Side chains at the interface of a ThiS minibinder

The starting design is an 83-residue minibinder that lays four strands and a long terminal loop against the sulfur carrier protein ThiS from Thermodesulfobacteriota. All structures and outcomes here are computed rather than measured, and real binding may differ.

Target sequence: MVQIIVNGTPETVSVCSIAELVIQKGLRTEALVIEWNRQILKQEEWPFIQLQEQDQLELLQFVGGG

Starting design: DPVRAAKRQVREYLKSVRLSDGSPPEAAYSARKSGNAVRRYALAFDGDLARLFRFDFVDGRLQSVEEEIFSVDGIDPDKVSDQ

Folding the sequences together gives this model.
Amino acid sequence: MVQIIVNGTPETVSVCSIAELVIQKGLRTEALVIEWNRQILKQEEWPFIQLQEQDQLELLQFVGGG
Amino acid sequence: DPVRAAKRQVREYLKSVRLSDGSPPEAAYSARKSGNAVRRYALAFDGDLARLFRFDFVDGRLQSVEEEIFSVDGIDPDKVSDQ
């Protein structure tokens, strides 16, 4: 288990890739941008980045605006 | 109102931006707060590229604007909308 910061809120998660976290959270990817430790990731990079203690993630969803 | 002023600053910046075809971008927006800092994001598409703009505000004052350009692979522009 590692503690990470997701959208400014601490979460304890199993050690997994960013891609696995997206699946676990049930997020639709068609309008999802992830900022990992202030770096914007291409979606192709998500499977190759393992979450580490105190990683800071911003899950930027550009959907559902009224 | 400081929130409206910040949103206006973002939109005014984008009016000066030109896509490869010479037109100004249509962008979708998002924001994140952390303490006295607010990051505002604008996402626009230029062909097969996504252009993400980050506007860092501290105490309501714009500190920096940065741009990231990346492939739209996996992102569907038709699913992106303004928040």

The binder's A28, S30, Y41, L43 and V80 gather around target F62, while its L52, E68 and F70 meet target I40. Binder R39 and R54 form salt bridges with target E35, and binder R32 forms one with target E58. Below, residues belong to the binder unless marked as the target's.

L43, on the second strand, rests against target F62. Does L43Y bind more tightly or more loosely than the starting design?

Prediction: More loosely. The candidate has no reliable placement on the target, so its contacts are unknown. Tyrosine may be too bulky or too polar for the space beside the target's ring.

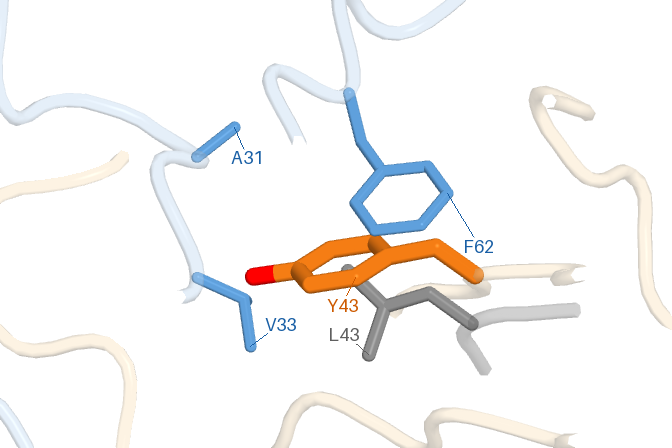
L43Y with target A31, V33 and F62, showing the old side chain in gray, the new one in orange and target residues in blue. In every panel, a dashed line is a polar contact in that particular model; some don't hold up in repeat predictions, and the text doesn't count them.

S30, on the first strand, also touches target F62. Is S30I bad news for binding?

Prediction: No, binding rises, and this becomes the running best. Isoleucine reaches target L60 and Q61 as well as F62, and probably covers this largely nonpolar patch better than a small, polar serine can.

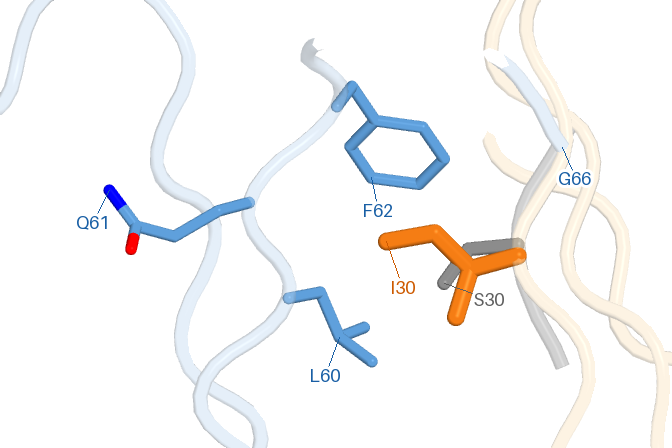
S30I with target L60, Q61, F62 and G66.

E68, on the fourth strand, lies against target I40. What happens to binding with E68T?

Prediction: It improves, and the mutation is kept. Threonine touches the same target residue, so the benefit may come from no longer holding a negative charge against a hydrophobic side chain.

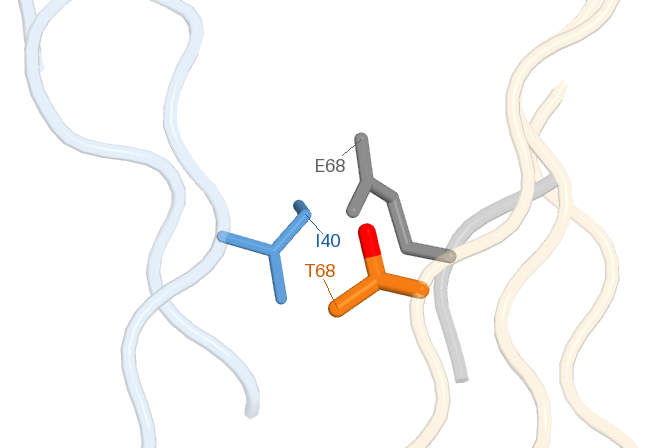
E68T with target I40.

I30 covers target L60, Q61 and F62, while F70 on the fourth strand now meets target V33 and K42. Does I30A/F70K improve on the running best?

Prediction: No, binding declines sharply, and no dependable pose emerges. Alanine would cover less surface, and lysine puts a charge where a ring lay beside a target lysine. Either could hurt, and their shares cannot be separated.

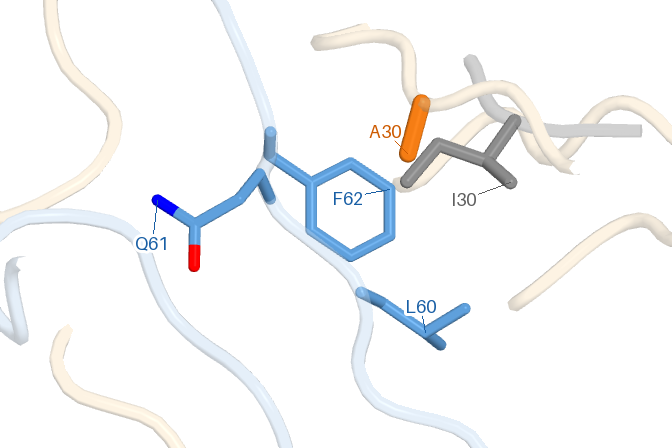
I30A with target L60, Q61 and F62.

K79, in the terminal loop, touches target E30 and sits near the like charge of target R28. What is the verdict on K79S?

Prediction: Neutral, with binding about unchanged, so K79 stays. Serine still touches target E30 and removes the close pairing of positive charges, while D56 loses a salt bridge to target R38. These changes may be minor, or may cancel.

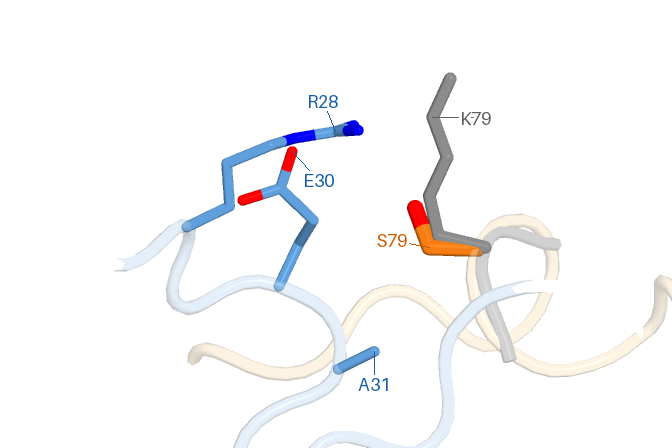
K79S with target R28, E30 and A31.

T68 contacts target I40, and I75 in the loop contacts target E30. Is T68F/I75L an improvement or a regression?

Prediction: An improvement, and both mutations carry forward. F68 stays on target I40, while L75 settles against target A31, plausibly a better partner for a nonpolar side chain than glutamate. This candidate alone cannot show which mutation helps.

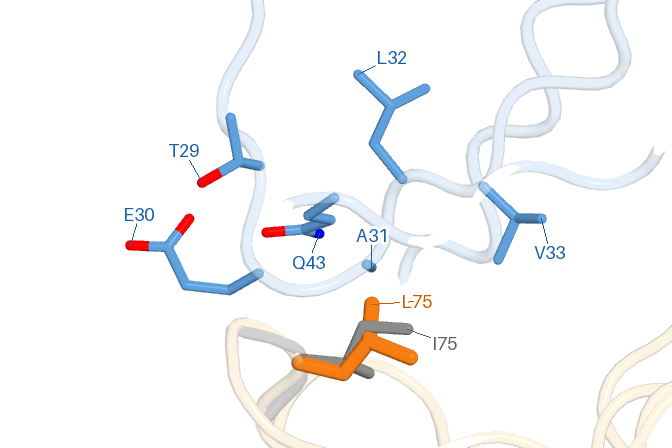
I75L with target T29, E30, A31, L32, V33 and Q43.

R54, on the third strand, pairs with target E35 and hydrogen-bonds to the backbone of target R38, near that residue's positive charge. D82 only grazes the target's tail, V63 to G65. Does R54D/D82G bind more tightly or more loosely than the running best?

Prediction: More loosely. D54 puts a negative charge near target E35, which also loses its bonds to binder R39 and Y41, and G82 makes no lasting contact. Disruption around target E35 is the likelier cause, though the glycine may contribute.

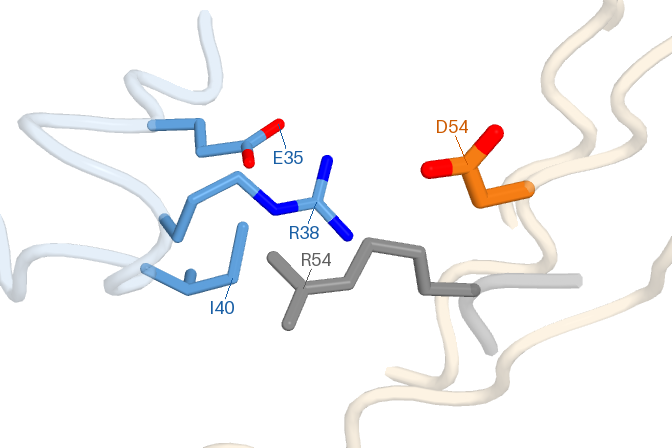
R54D with target E35, R38 and I40.

V80, in the loop, nestles against target A31 and F62. Is V80W bad news for binding?

Prediction: Yes, binding suffers. Tryptophan keeps neither contact and finds no consistent replacement, which suggests that its large ring does not fit where valine sits.

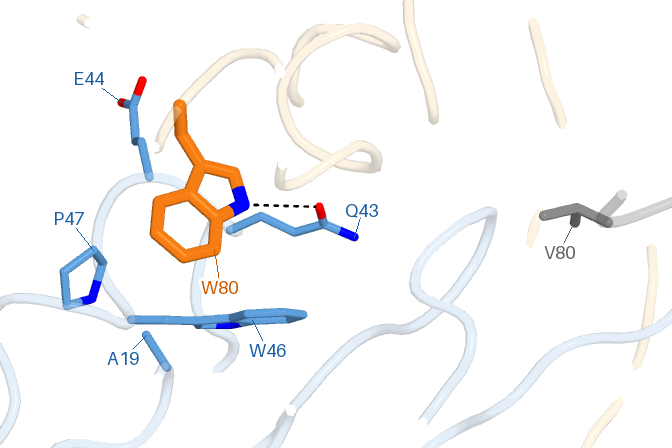
V80W, with the old binder laid onto the new pose, and target A19, Q43, E44, W46 and P47.

L43 leans on target F62, and D82, near the end of the loop, brushes the target's tail. What happens to binding with L43W/D82I?

Prediction: It gets much weaker, and the candidate cannot be placed on the target with any confidence. Since tyrosine at position 43 also does harm, an oversized ring beside target F62 is a plausible cause, but isoleucine at position 82 may share the blame.

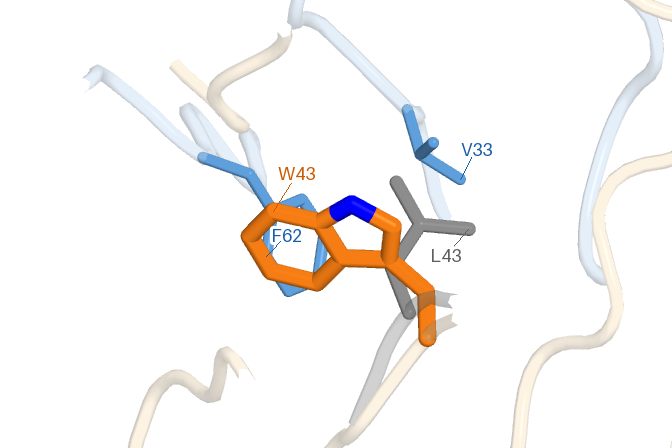
L43W, with the candidate laid onto the earlier design's pose, and target V33 and F62.

R39, on the second strand, forms a salt bridge with target E35 and lies near the like charge of target R38. Does R39E improve binding over the running best?

Prediction: No, binding falls steeply. The salt bridge is gone, and the new glutamate lies near two acidic target residues, E35 and E58. Turning attraction into repulsion probably accounts for the loss, outweighing any relief from removing a positive charge beside target R38.

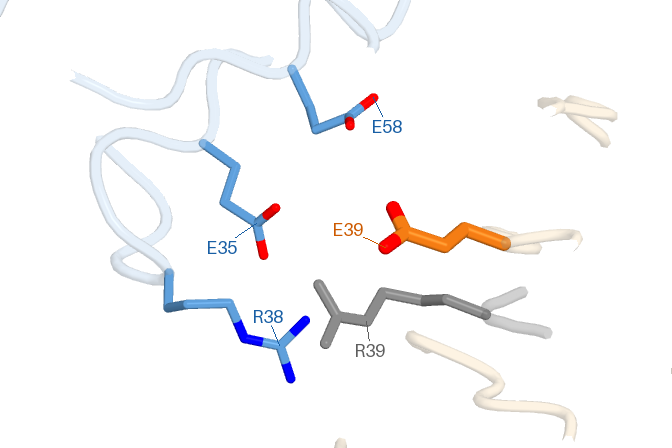
R39E with target E35, R38 and E58.

V72 sits in the loop just after the fourth strand and makes no consistent contact with the target. What is the verdict on V72A?

Prediction: Favorable. Binding improves, and this candidate becomes the running best. Alanine has no regular partner on the target either, and elsewhere R32 stops lying closely against target E58 while keeping its salt bridge. The contacts do not explain the gain.

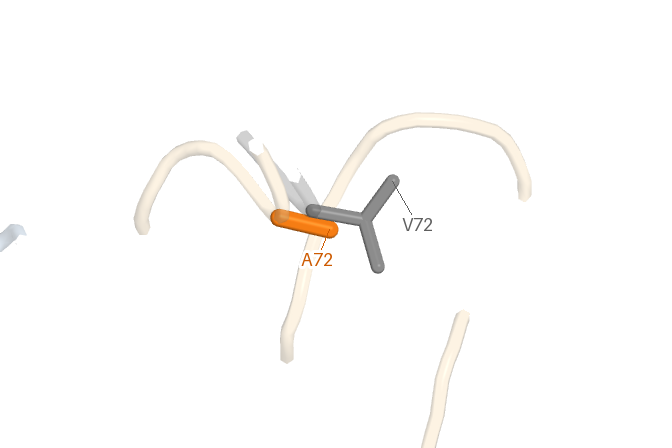
V72A, with no target residue near enough to be drawn.

F68 rests its ring on target I40. Is F68T, which brings back the earlier threonine, an improvement or a regression?

Prediction: Neither; it performs on par, and F68 is retained. Threonine still meets target I40, while R54 loses its hydrogen bond to the backbone of target R38, and R39 is no longer close to that residue's charge. The ring seems dispensable, which points to I75L as the likelier source of the gain from T68F/I75L.

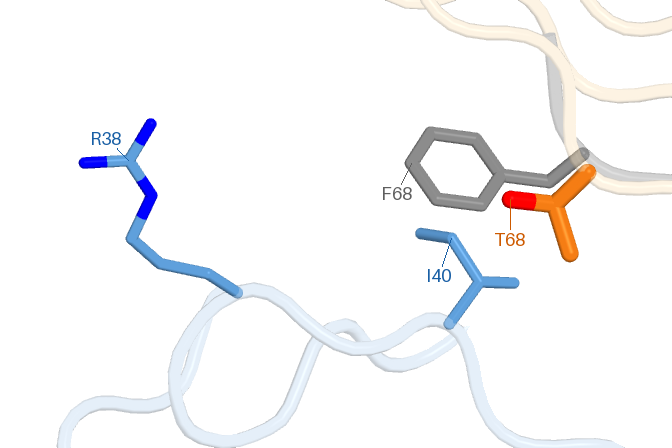
F68T with target R38 and I40.

L43 still has target F62 as its partner. Does L43V, with a smaller aliphatic side chain, bind more tightly or more loosely than the running best?

Prediction: More loosely. Valine keeps the contact with target F62, and there are small shifts elsewhere, including L52 reaching target V33. Being shorter and branched nearer the backbone, valine may fill the space less well. Taken with the tyrosine and tryptophan candidates, this suggests a site suited to leucine's size and shape.

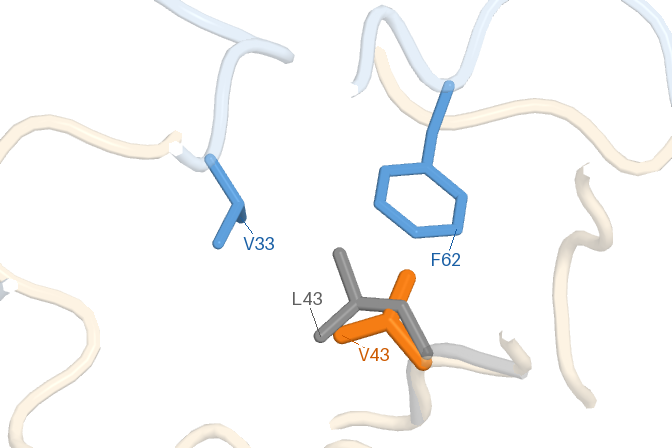
L43V with target V33 and F62.

R11, on the first helix, has no lasting contact with the target. Is the charge reversal R11E bad news for binding?

Prediction: No, it is neutral news, and R11 stays. Glutamate does not engage the target either. The contrast with R39E suggests that a charge matters here mainly when it faces charged target residues.

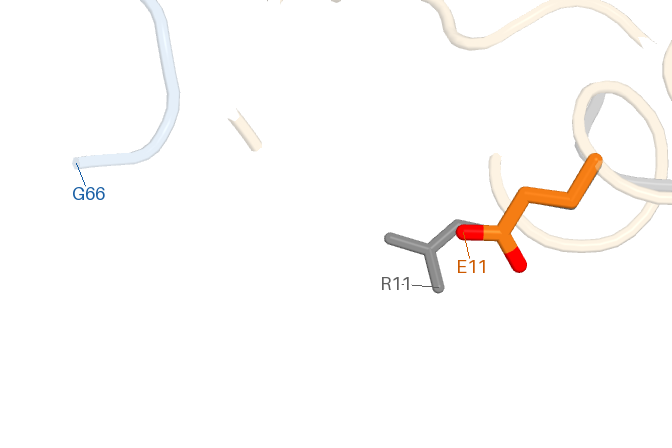
R11E with target G66.

D82 now makes only glancing contact with target G64 and G65. What happens to binding with D82T?

Prediction: Very little; it is roughly unchanged, and the running best keeps its aspartate. Threonine has no stable contact with the target, so the light touch on the glycine tail probably adds little.

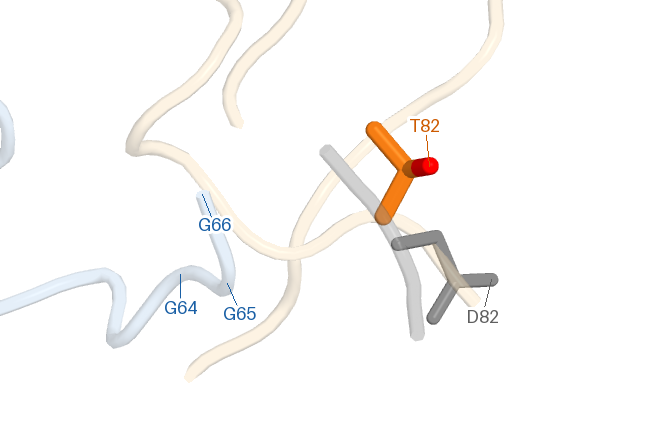
D82T with target G64, G65 and G66.

L52, on the third strand, lies against target I40 and F62. Does L52F bind better than the running best?

Prediction: No, binding is on a par, so L52 remains. Phenylalanine keeps both contacts and adds target V33 and L60, and D56 gains a salt bridge to target R38. However, F70 loses touch with target V33, so the larger ring may partly take over surface that a neighbor already covers.

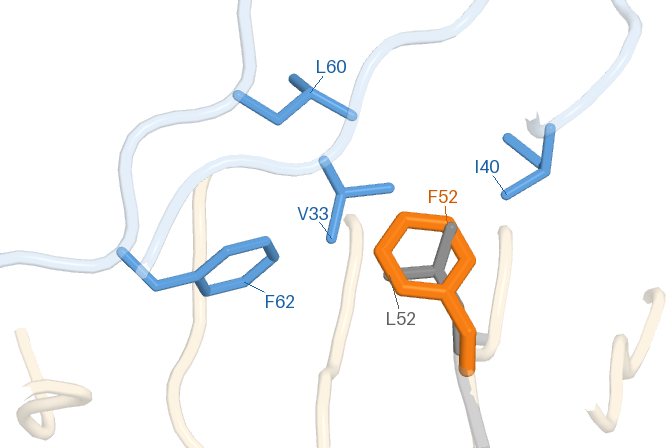
L52F with target V33, I40, L60 and F62.

The best design overall is the V72A candidate, which carries S30I/E68F/V72A/I75L relative to the starting design. It is predicted to bind far better than the start, with a confidently modelled interface.

Final design: DPVRAAKRQVREYLKSVRLSDGSPPEAAYIARKSGNAVRRYALAFDGDLARLFRFDFVDGRLQSVEEFIFSADGLDPDKVSDQ

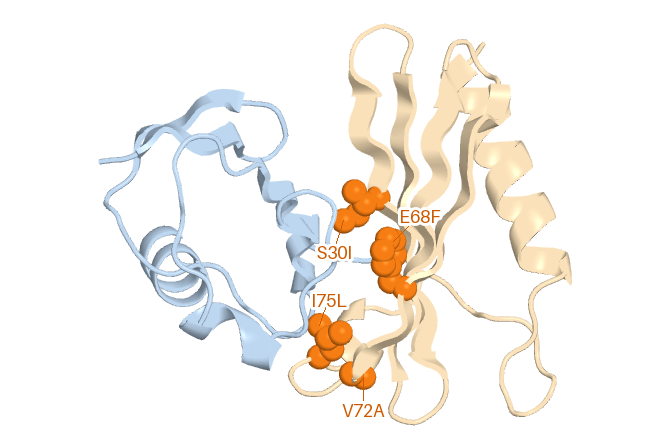
The whole final complex, with the target in pale blue, the binder in pale orange and the side chains that differ from the start as orange spheres.

The predictions favor a binder that covers the nonpolar face of ThiS with side chains of matching size. Around target F62, that means isoleucine at position 30, leucine at 43 and valine at 80. Around target I40, position 52 accepts leucine or phenylalanine, and position 68 does better with threonine or phenylalanine than with glutamate. F70 and L75 cover target V33 and its surroundings in the best design, though neither position is varied alone. Alanine is preferred to valine at position 72, for reasons the contacts do not reveal.

The acidic part of the target appears to want positive partners, with R39 and R54 facing target E35, supported by a hydrogen bond from Y41, and R32 facing target E58. Positions 11, 79 and 82 tolerate the single mutations tried there. The changes to avoid, by these predictions, are negative charges near target E35, large rings at positions 43 and 80, a shorter side chain at 43, and shrinking position 30 while placing a positive charge at 70.